Mutating a nanobody against an unannotated Actinomycetes protein

The target, an unannotated protein from an Actinomycetes bacterium, or possibly one domain of it: MQIRKLKNGAVVLDDSYNANPASMRAALETLLTFSGARRVAFCGLMAELAEPSEDHLAIALLAKQNQIELVAIETDLYGVRPINFSQARQVLAELSEGDLVLVKGSKVAGLVGLCEGL

The starting binder, a 125-residue nanobody, numbered sequentially rather than by an antibody scheme: QVQLVESGGGSVQAGGSLRLSCAASGQTSSIYLMGWFRQAPGKEREGVAALIVSSGRTYYADSVKGRFTVSLDNAKNTVYLQMNSLKPEDTALYYCAALDKNRTKYSGFGLDFYWGQGTQVTVSA

Predicted starting complex, target first:
């Protein structure tokens, strides 16, 4: 997990190398330990799961229960309408100082570099 | 269309118990998650407990683990929240919530629940 600050002042917990349900829960819990105005989680596919739909739903539920806005990238398994990589970059570019962001997904989700140049 | 009606709220002294009920009606066959949120005055609505209909798997906020139990009577489309060892901090308006596969338009980010009207729980010291 790498912490970086975007040009717009948002603070990003960049954990985009890999994900499974346990590591995704831990990352969301880490996001909750920071003080901020808005918490947004950019979540990609968690690959190679025995129960893919239930495990993704559990993550989306955890986010909702804790006032974290979950943005699903290129997967409908979270139970949330997904957006693509380019749209996710646009959402990131529109954030503000005090906003807190998580970026996390499996390797095949391709989220490495989502924040590049932002 | 899904409609949710809560009942069972009330006033109780700290250490007491209450049981909330929520009956789902309308097109209930595609509901896949039911649960409970709460909102105290001046605070944001927060999750309390949820149950996935197909597996029976439950999820709890850390603040209520070991004290609250969510359960489902699938035949009656009714979710329950058993609240034991109540604390003044549990005082809130409690909302029933449901996710439905046929709810085809998401607004904003995150899960798009159907909501009940809420039932008040008040816990006095």
């Amino acid at each position: 997990m790498q912490i970086r600050k975007l040009k717009n002042g948002a603070v990003v917990l960049d954990d985009s190398y890999n994900a499974n349900p346990a590591s995704m829960r831990a990352a969301l819990e880490t996001l909750l330990t920071f003080s901020g105005a808005r918490r947004v989680a950019f979540c990609g596919l968690m690959a190679e799961l025995a129960e893919p739909s239930e495990d993704h739903l559990a993550i989306a539920l955890l986010a909702k229960q804790n006032q974290i806005e979950l943005v699903a990238i290129e997967t409908d398994l979270y139970g949330v309408r997904p957006i693509n990589f380019s749209q996710a970059r646009q959402v990131l570019a529109e954030l503000s100082e005090g906003d807190l962001v998580l970026v996390k997904g499996s390797k095949v989700a391709g989220l490495v570099g989502l924040c590049e140049g932002l | 269309q899904v409609q949710l009606v809560e009942s069972g709220g009330g006033s109780v002294q700290a250490g007491g118990s209450l049981r909330l009920s929520c009956a789902a009606s309308g097109q209930t066959s595609s509901i896949y998650l039911m649960g409970w949120f709460r909102q105290a005055p001046g605070k944001e609505r927060e999750g309390v407990a949820a149950l996935i209909v197909s597996s029976g798997r439950t999820y709890y906020a850390d603040s209520v683990k070991g004290r609250f139990t969510v359960s489902l009577d699938n035949a009656k489309n009714t979710v329950y929240l058993q609240m034991n060892s109540l604390k003044p901090e549990d005082t809130a308006l409690y909302y029933c919530a449901a996710l439905d596969k046929n709810r085809t338009k998401y607004s904003g980010f995150g899960l798009d629940f159907y909501w009940g009207q809420g039932t008040q729980v008040t816990v006095s010291a």

The site centred on a target helix bearing Glu54, Leu57, Leu61, Lys64 and Gln65, beside a strand at Leu70 and Val71 and a loop from Gly79 to Arg81. The nanobody's CDR1, CDR2 and framework met the helix, while CDR3 reached all three elements. All structures here were computed, and every verdict on binding is a prediction from a modelled interface, not a measurement. Each variant was made from the best design so far, the parent, which was replaced only when a variant outranked it.

The first mutation was L33I in CDR1, where the leucine lay against target Leu57. Benchmarked against the parent, the variant ranked higher for predicted binding and took its place. Ile33 touched both Leu57 and Leu61, and bridging these leucines probably outweighed the packing lost elsewhere: binder Ile52 and Leu111 on target Leu57, and binder Phe113 on target Lys64.

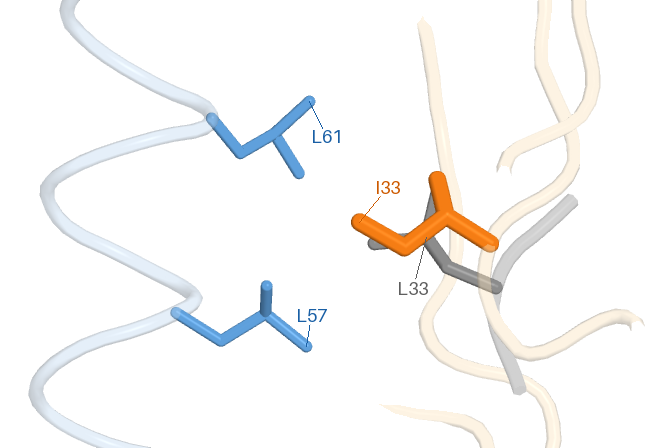
L33I beside target Leu57 and Leu61, with the old side chain gray, the new one orange and target residues blue. Dashes in these pictures mark polar contacts in a single prediction; the discussion ignores those that don't recur across predictions.

F113I changed a CDR3 phenylalanine that now only grazed target Leu61. With this mutation, binding was likely to be far poorer. No reliable pose emerged, which so faint a contact does not explain. Isoleucine's branch next to the backbone may have disturbed the base of the loop.

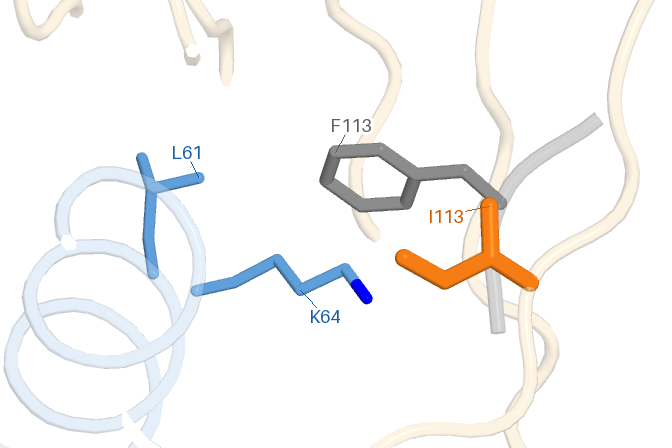
F113I with target Leu61 and Lys64.

R57H replaced a CDR2 arginine that formed salt bridges with target Glu54 and Asp55. When it was introduced, predicted binding held steady, and the parent was kept. Histidine made a hydrogen bond to Glu54, so a neutral polar contact apparently served about as well as the charge pairing.

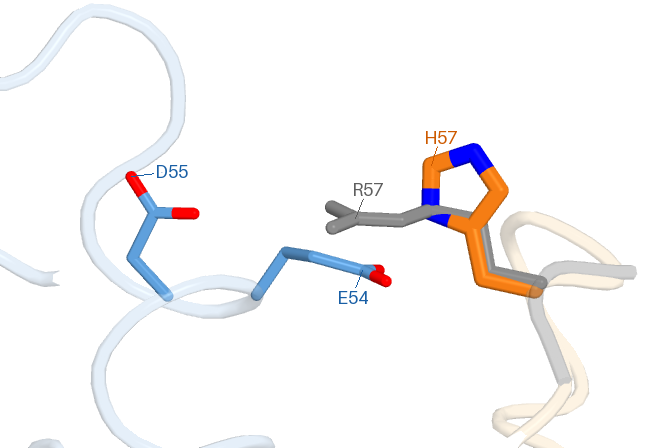
R57H with target Glu54 and Asp55.

L99Y altered a CDR3 leucine that just brushed target Leu57. Carrying it, the nanobody was predicted to be a stronger binder, and this became the parent. Tyr99 packed against Leu57 and Gly79 and hydrogen-bonded to the Gly79 backbone. The longer side chain seemed to span the gap between helix and loop, offering a ring to one and a hydroxyl to the other.

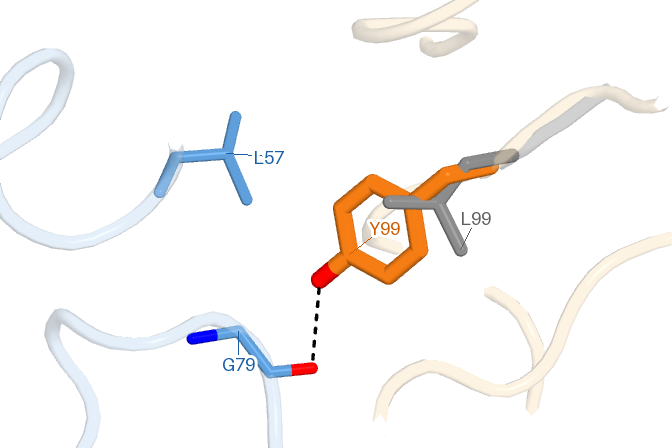
L99Y with target Leu57 and Gly79.

I33P returned to the CDR1 residue resting on target Leu57 and Leu61. After this mutation, the nanobody was expected to bind far more loosely. The complex could not be modelled with confidence. Proline lacks the reach of leucine or isoleucine and has no amide hydrogen, so it may have compromised both packing and the local backbone.

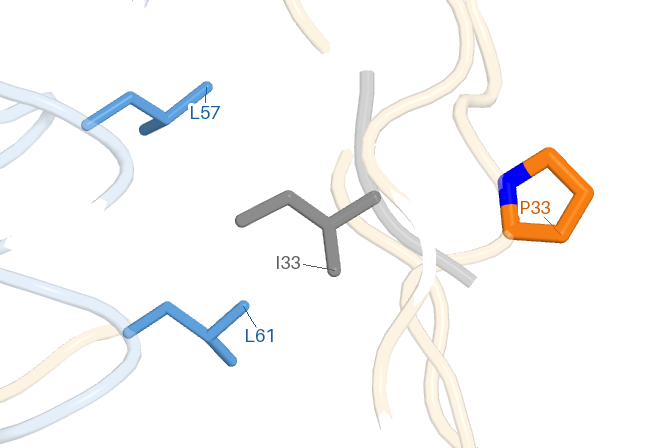
I33P laid onto the parent's pose, with target Leu57 and Leu61.

L111V shortened a CDR3 leucine that packed against target Ala60, Leu61 and Gly79 and hydrogen-bonded to Lys64 through the backbone. Set against the parent, the variant ranked far lower for predicted binding. It had no dependable pose. Valine is also hydrophobic, so I suspect shape mattered, with the shorter side chain failing to fill the space between helix and loop.

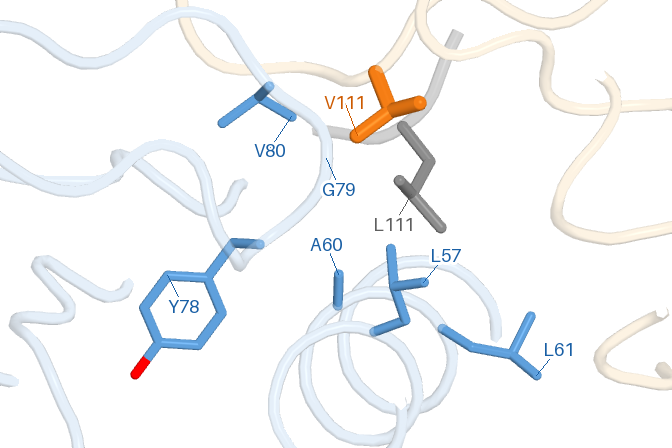
L111V with target Leu57, Ala60, Leu61, Tyr78, Gly79 and Val80.

A50T enlarged a CDR2 alanine sitting on target Leu61. With threonine there, binding was likely to be poorer. Thr50 kept that contact and even added a hydrogen bond to target Gln65. The contacts alone do not account for the decline, though a larger, polar group may have been awkward so close to a leucine.

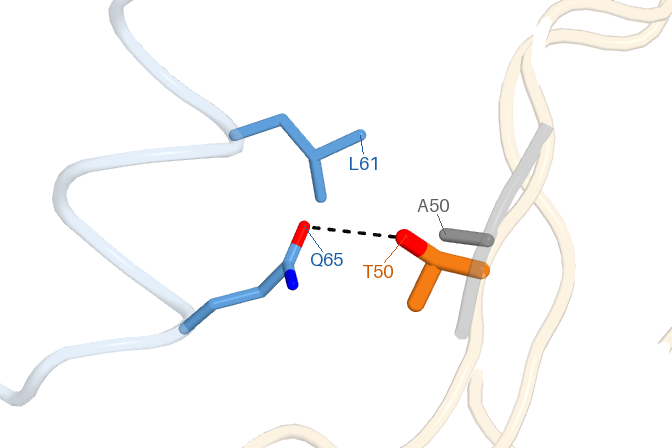
A50T with target Leu61 and Gln65.

L111Y put an aromatic ring in place of the leucine lodged among target Ala60, Leu61 and Gly79. When it was introduced, predicted binding declined sharply. The model gave no trustworthy pose. Tyrosine was probably too bulky for this recess, and its hydroxyl would have needed a polar partner.

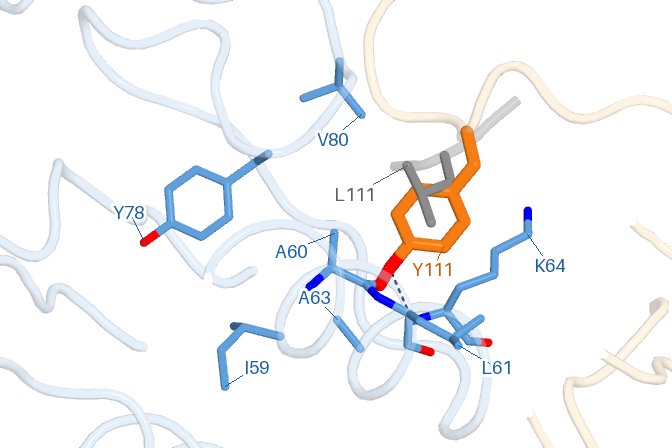
L111Y with target Ile59, Ala60, Leu61, Ala63, Lys64, Tyr78 and Val80.

I52N changed a CDR2 isoleucine that lay against target Glu54 and Ala58. Carrying it, the nanobody was predicted to be a much weaker binder. Its placement on the target became uncertain. Asparagine is similar in size but polar, and presumably could not replace a close nonpolar fit against the helix.

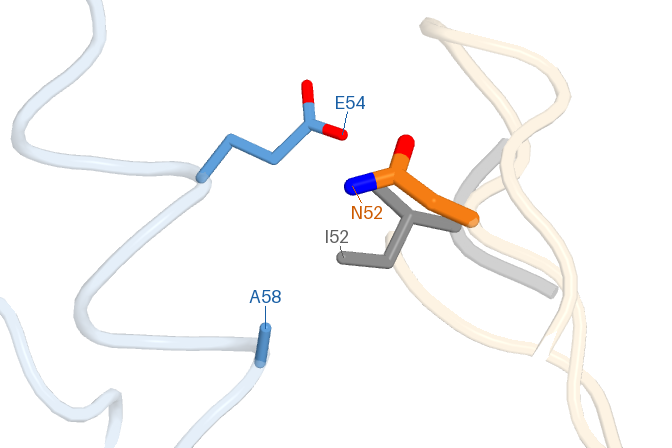
I52N laid onto the parent's pose, with target Glu54 and Ala58.

I52Y tried a larger residue at the same contact with target Glu54 and Ala58. After it, the nanobody was expected to bind much more loosely. Tyr52 retained both contacts and reached target Leu61, but binder Ile33 lost its packing on target Leu57. The ring may have crowded its neighbours, which, together with the asparagine result, suggested a need for compact hydrophobic bulk.

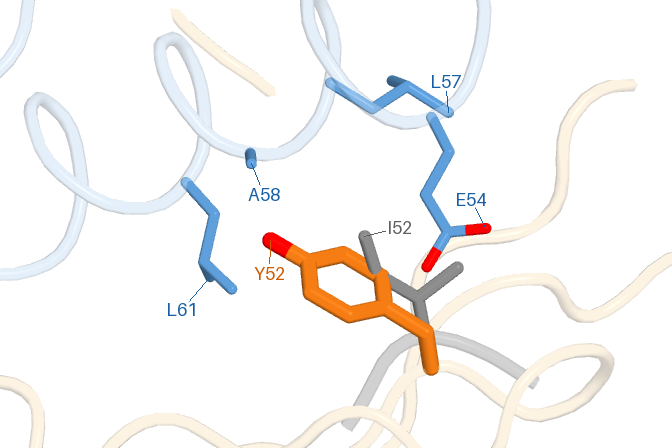
I52Y with target Glu54, Leu57, Ala58 and Leu61.

L111F offered a ring without a hydroxyl in place of the leucine contacting target Ala60, Leu61 and Gly79. Compared with the parent, the variant ranked far lower for predicted binding. Again no convincing pose was found. Polarity alone was therefore unlikely to explain the tyrosine result, and all three substitutions pointed to a recess matched to leucine's size and shape.

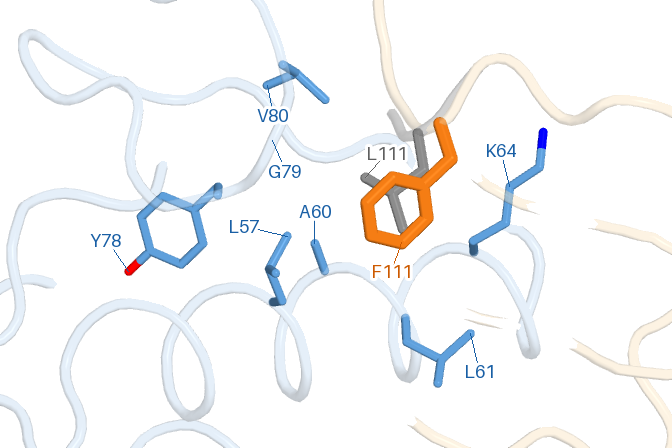
L111F with target Leu57, Ala60, Leu61, Lys64, Tyr78, Gly79 and Val80.

Y106E replaced a CDR3 tyrosine that leaned on target Arg81. With this mutation, binding was likely to be comparable, so the parent stayed. The glutamate only skimmed Arg81 and formed no salt bridge despite its opposite charge. The ring's packing seemed to have contributed little.

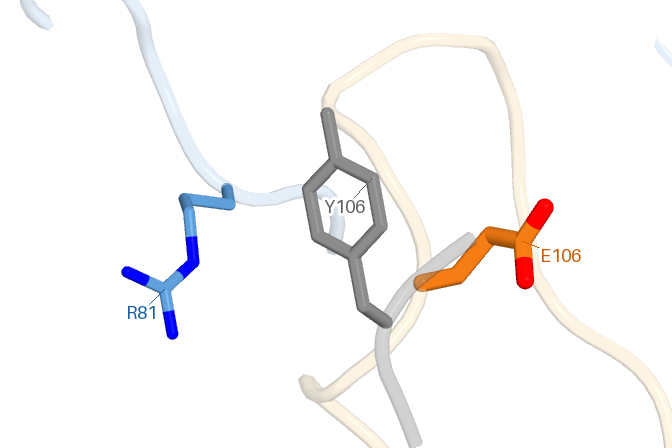
Y106E with target Arg81.

S54R lengthened a CDR2 serine that made marginal contact with target Glu54. When it was introduced, predicted binding was essentially unchanged, and the mutation was not retained. The arginine found no persistent partner on the target. It may have pointed into solvent, where a complementary charge would do little.

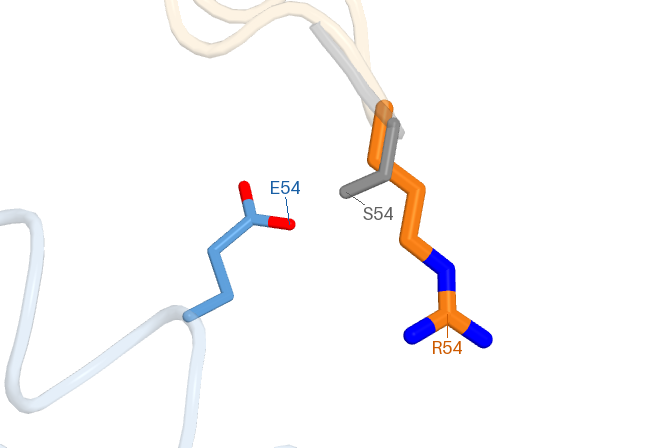
S54R with target Glu54.

F113L revisited the CDR3 phenylalanine, which in the current parent packed against target Lys64. Carrying it, the nanobody was predicted to bind no differently, and phenylalanine stayed. Leucine preserved the Lys64 contact, so a ring appeared unnecessary. Both residues branch farther from the backbone than isoleucine, which fits the idea that branching lay behind the F113I result.

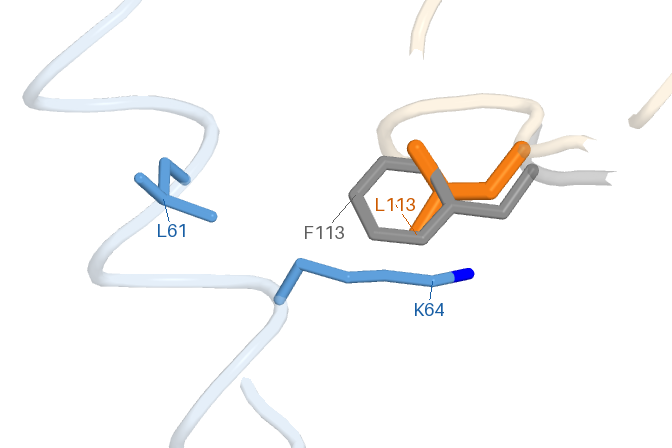
F113L with target Leu61 and Lys64.

G108I added a side chain to a CDR3 glycine that had no lasting contact with the target. After it, the nanobody was expected to bind tighter, and the variant became the parent. Ile108 packed against target Arg81 and Ile83. Binder Thr104 also gained packing on target Gly79 and Val80 and a backbone-to-backbone hydrogen bond with Arg81. The isoleucine probably both covered nonpolar surface and settled CDR3 against the target loop.

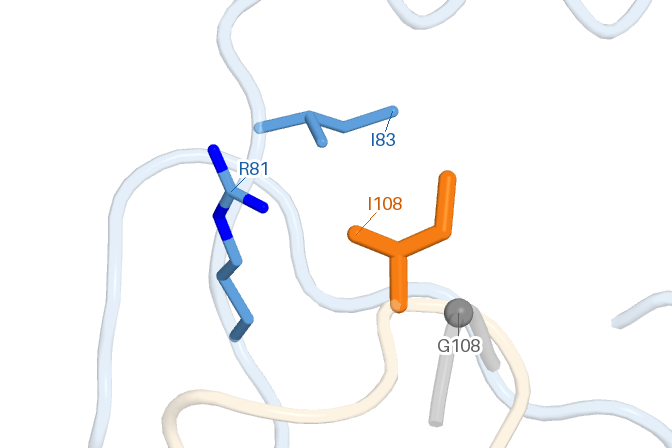
G108I with target Arg81 and Ile83.

F109N changed the neighbouring CDR3 phenylalanine, which rested on target Glu69, Val71 and Val91. Benchmarked against the parent, the variant ranked lower for predicted binding. Asn109 only grazed target Lys64 and Glu69, and binder Ile108 lost contact with target Ile83. A small amide evidently could not cover the two valines, and the ring may also have helped position its neighbour.

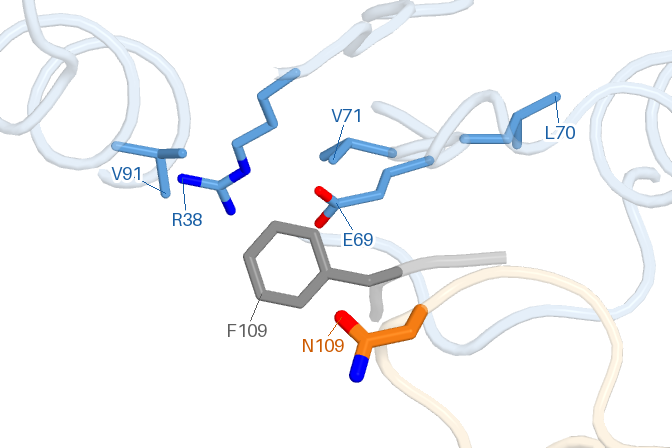
F109N with target Arg38, Glu69, Leu70, Val71 and Val91.

The best design combined L33I, L99Y and G108I. It ranked far above the starting nanobody for predicted binding, with a confidently modelled interface.

Its sequence: QVQLVESGGGSVQAGGSLRLSCAASGQTSSIYIMGWFRQAPGKEREGVAALIVSSGRTYYADSVKGRFTVSLDNAKNTVYLQMNSLKPEDTALYYCAAYDKNRTKYSIFGLDFYWGQGTQVTVSA

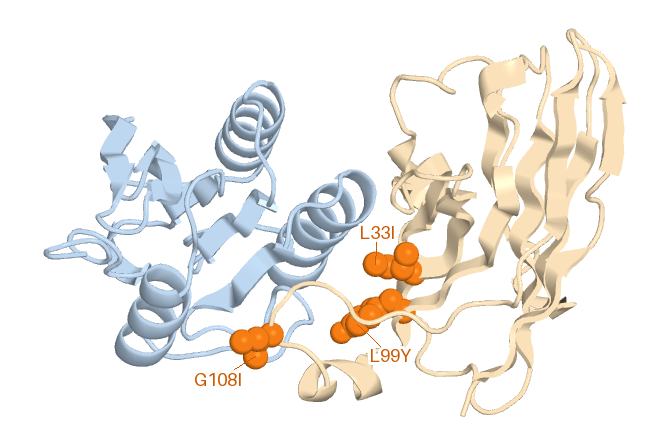
The whole final complex, with the target pale blue, the binder pale orange and side chains that differ from the start as orange spheres.

For this target, the predictions favored closely fitted nonpolar side chains along the helix: binder Ile33 across target Leu57 and Leu61, Ile52 against Glu54 and Ala58, a small Ala50 over Leu61, and Leu111 between the helix and Gly79. They also favored extending CDR3 over the adjoining surface, with Tyr99 reaching the target's Gly79 backbone, Ile108 on its Arg81 and Ile83, and Phe109 covering its Val71 and Val91. Backbone hydrogen bonds to target Gln65, Gln67, Leu70 and Arg81 accompanied this packing, though their contribution was not tested separately.

Binder position 113 accepted phenylalanine or leucine, and changing the charge at positions 54, 57 or 106 made little predicted difference. The predictions argued against proline at 33, threonine at 50, isoleucine at 113, a small polar residue at 109, a polar or bulky one at 52, and anything shorter or aromatic at 111.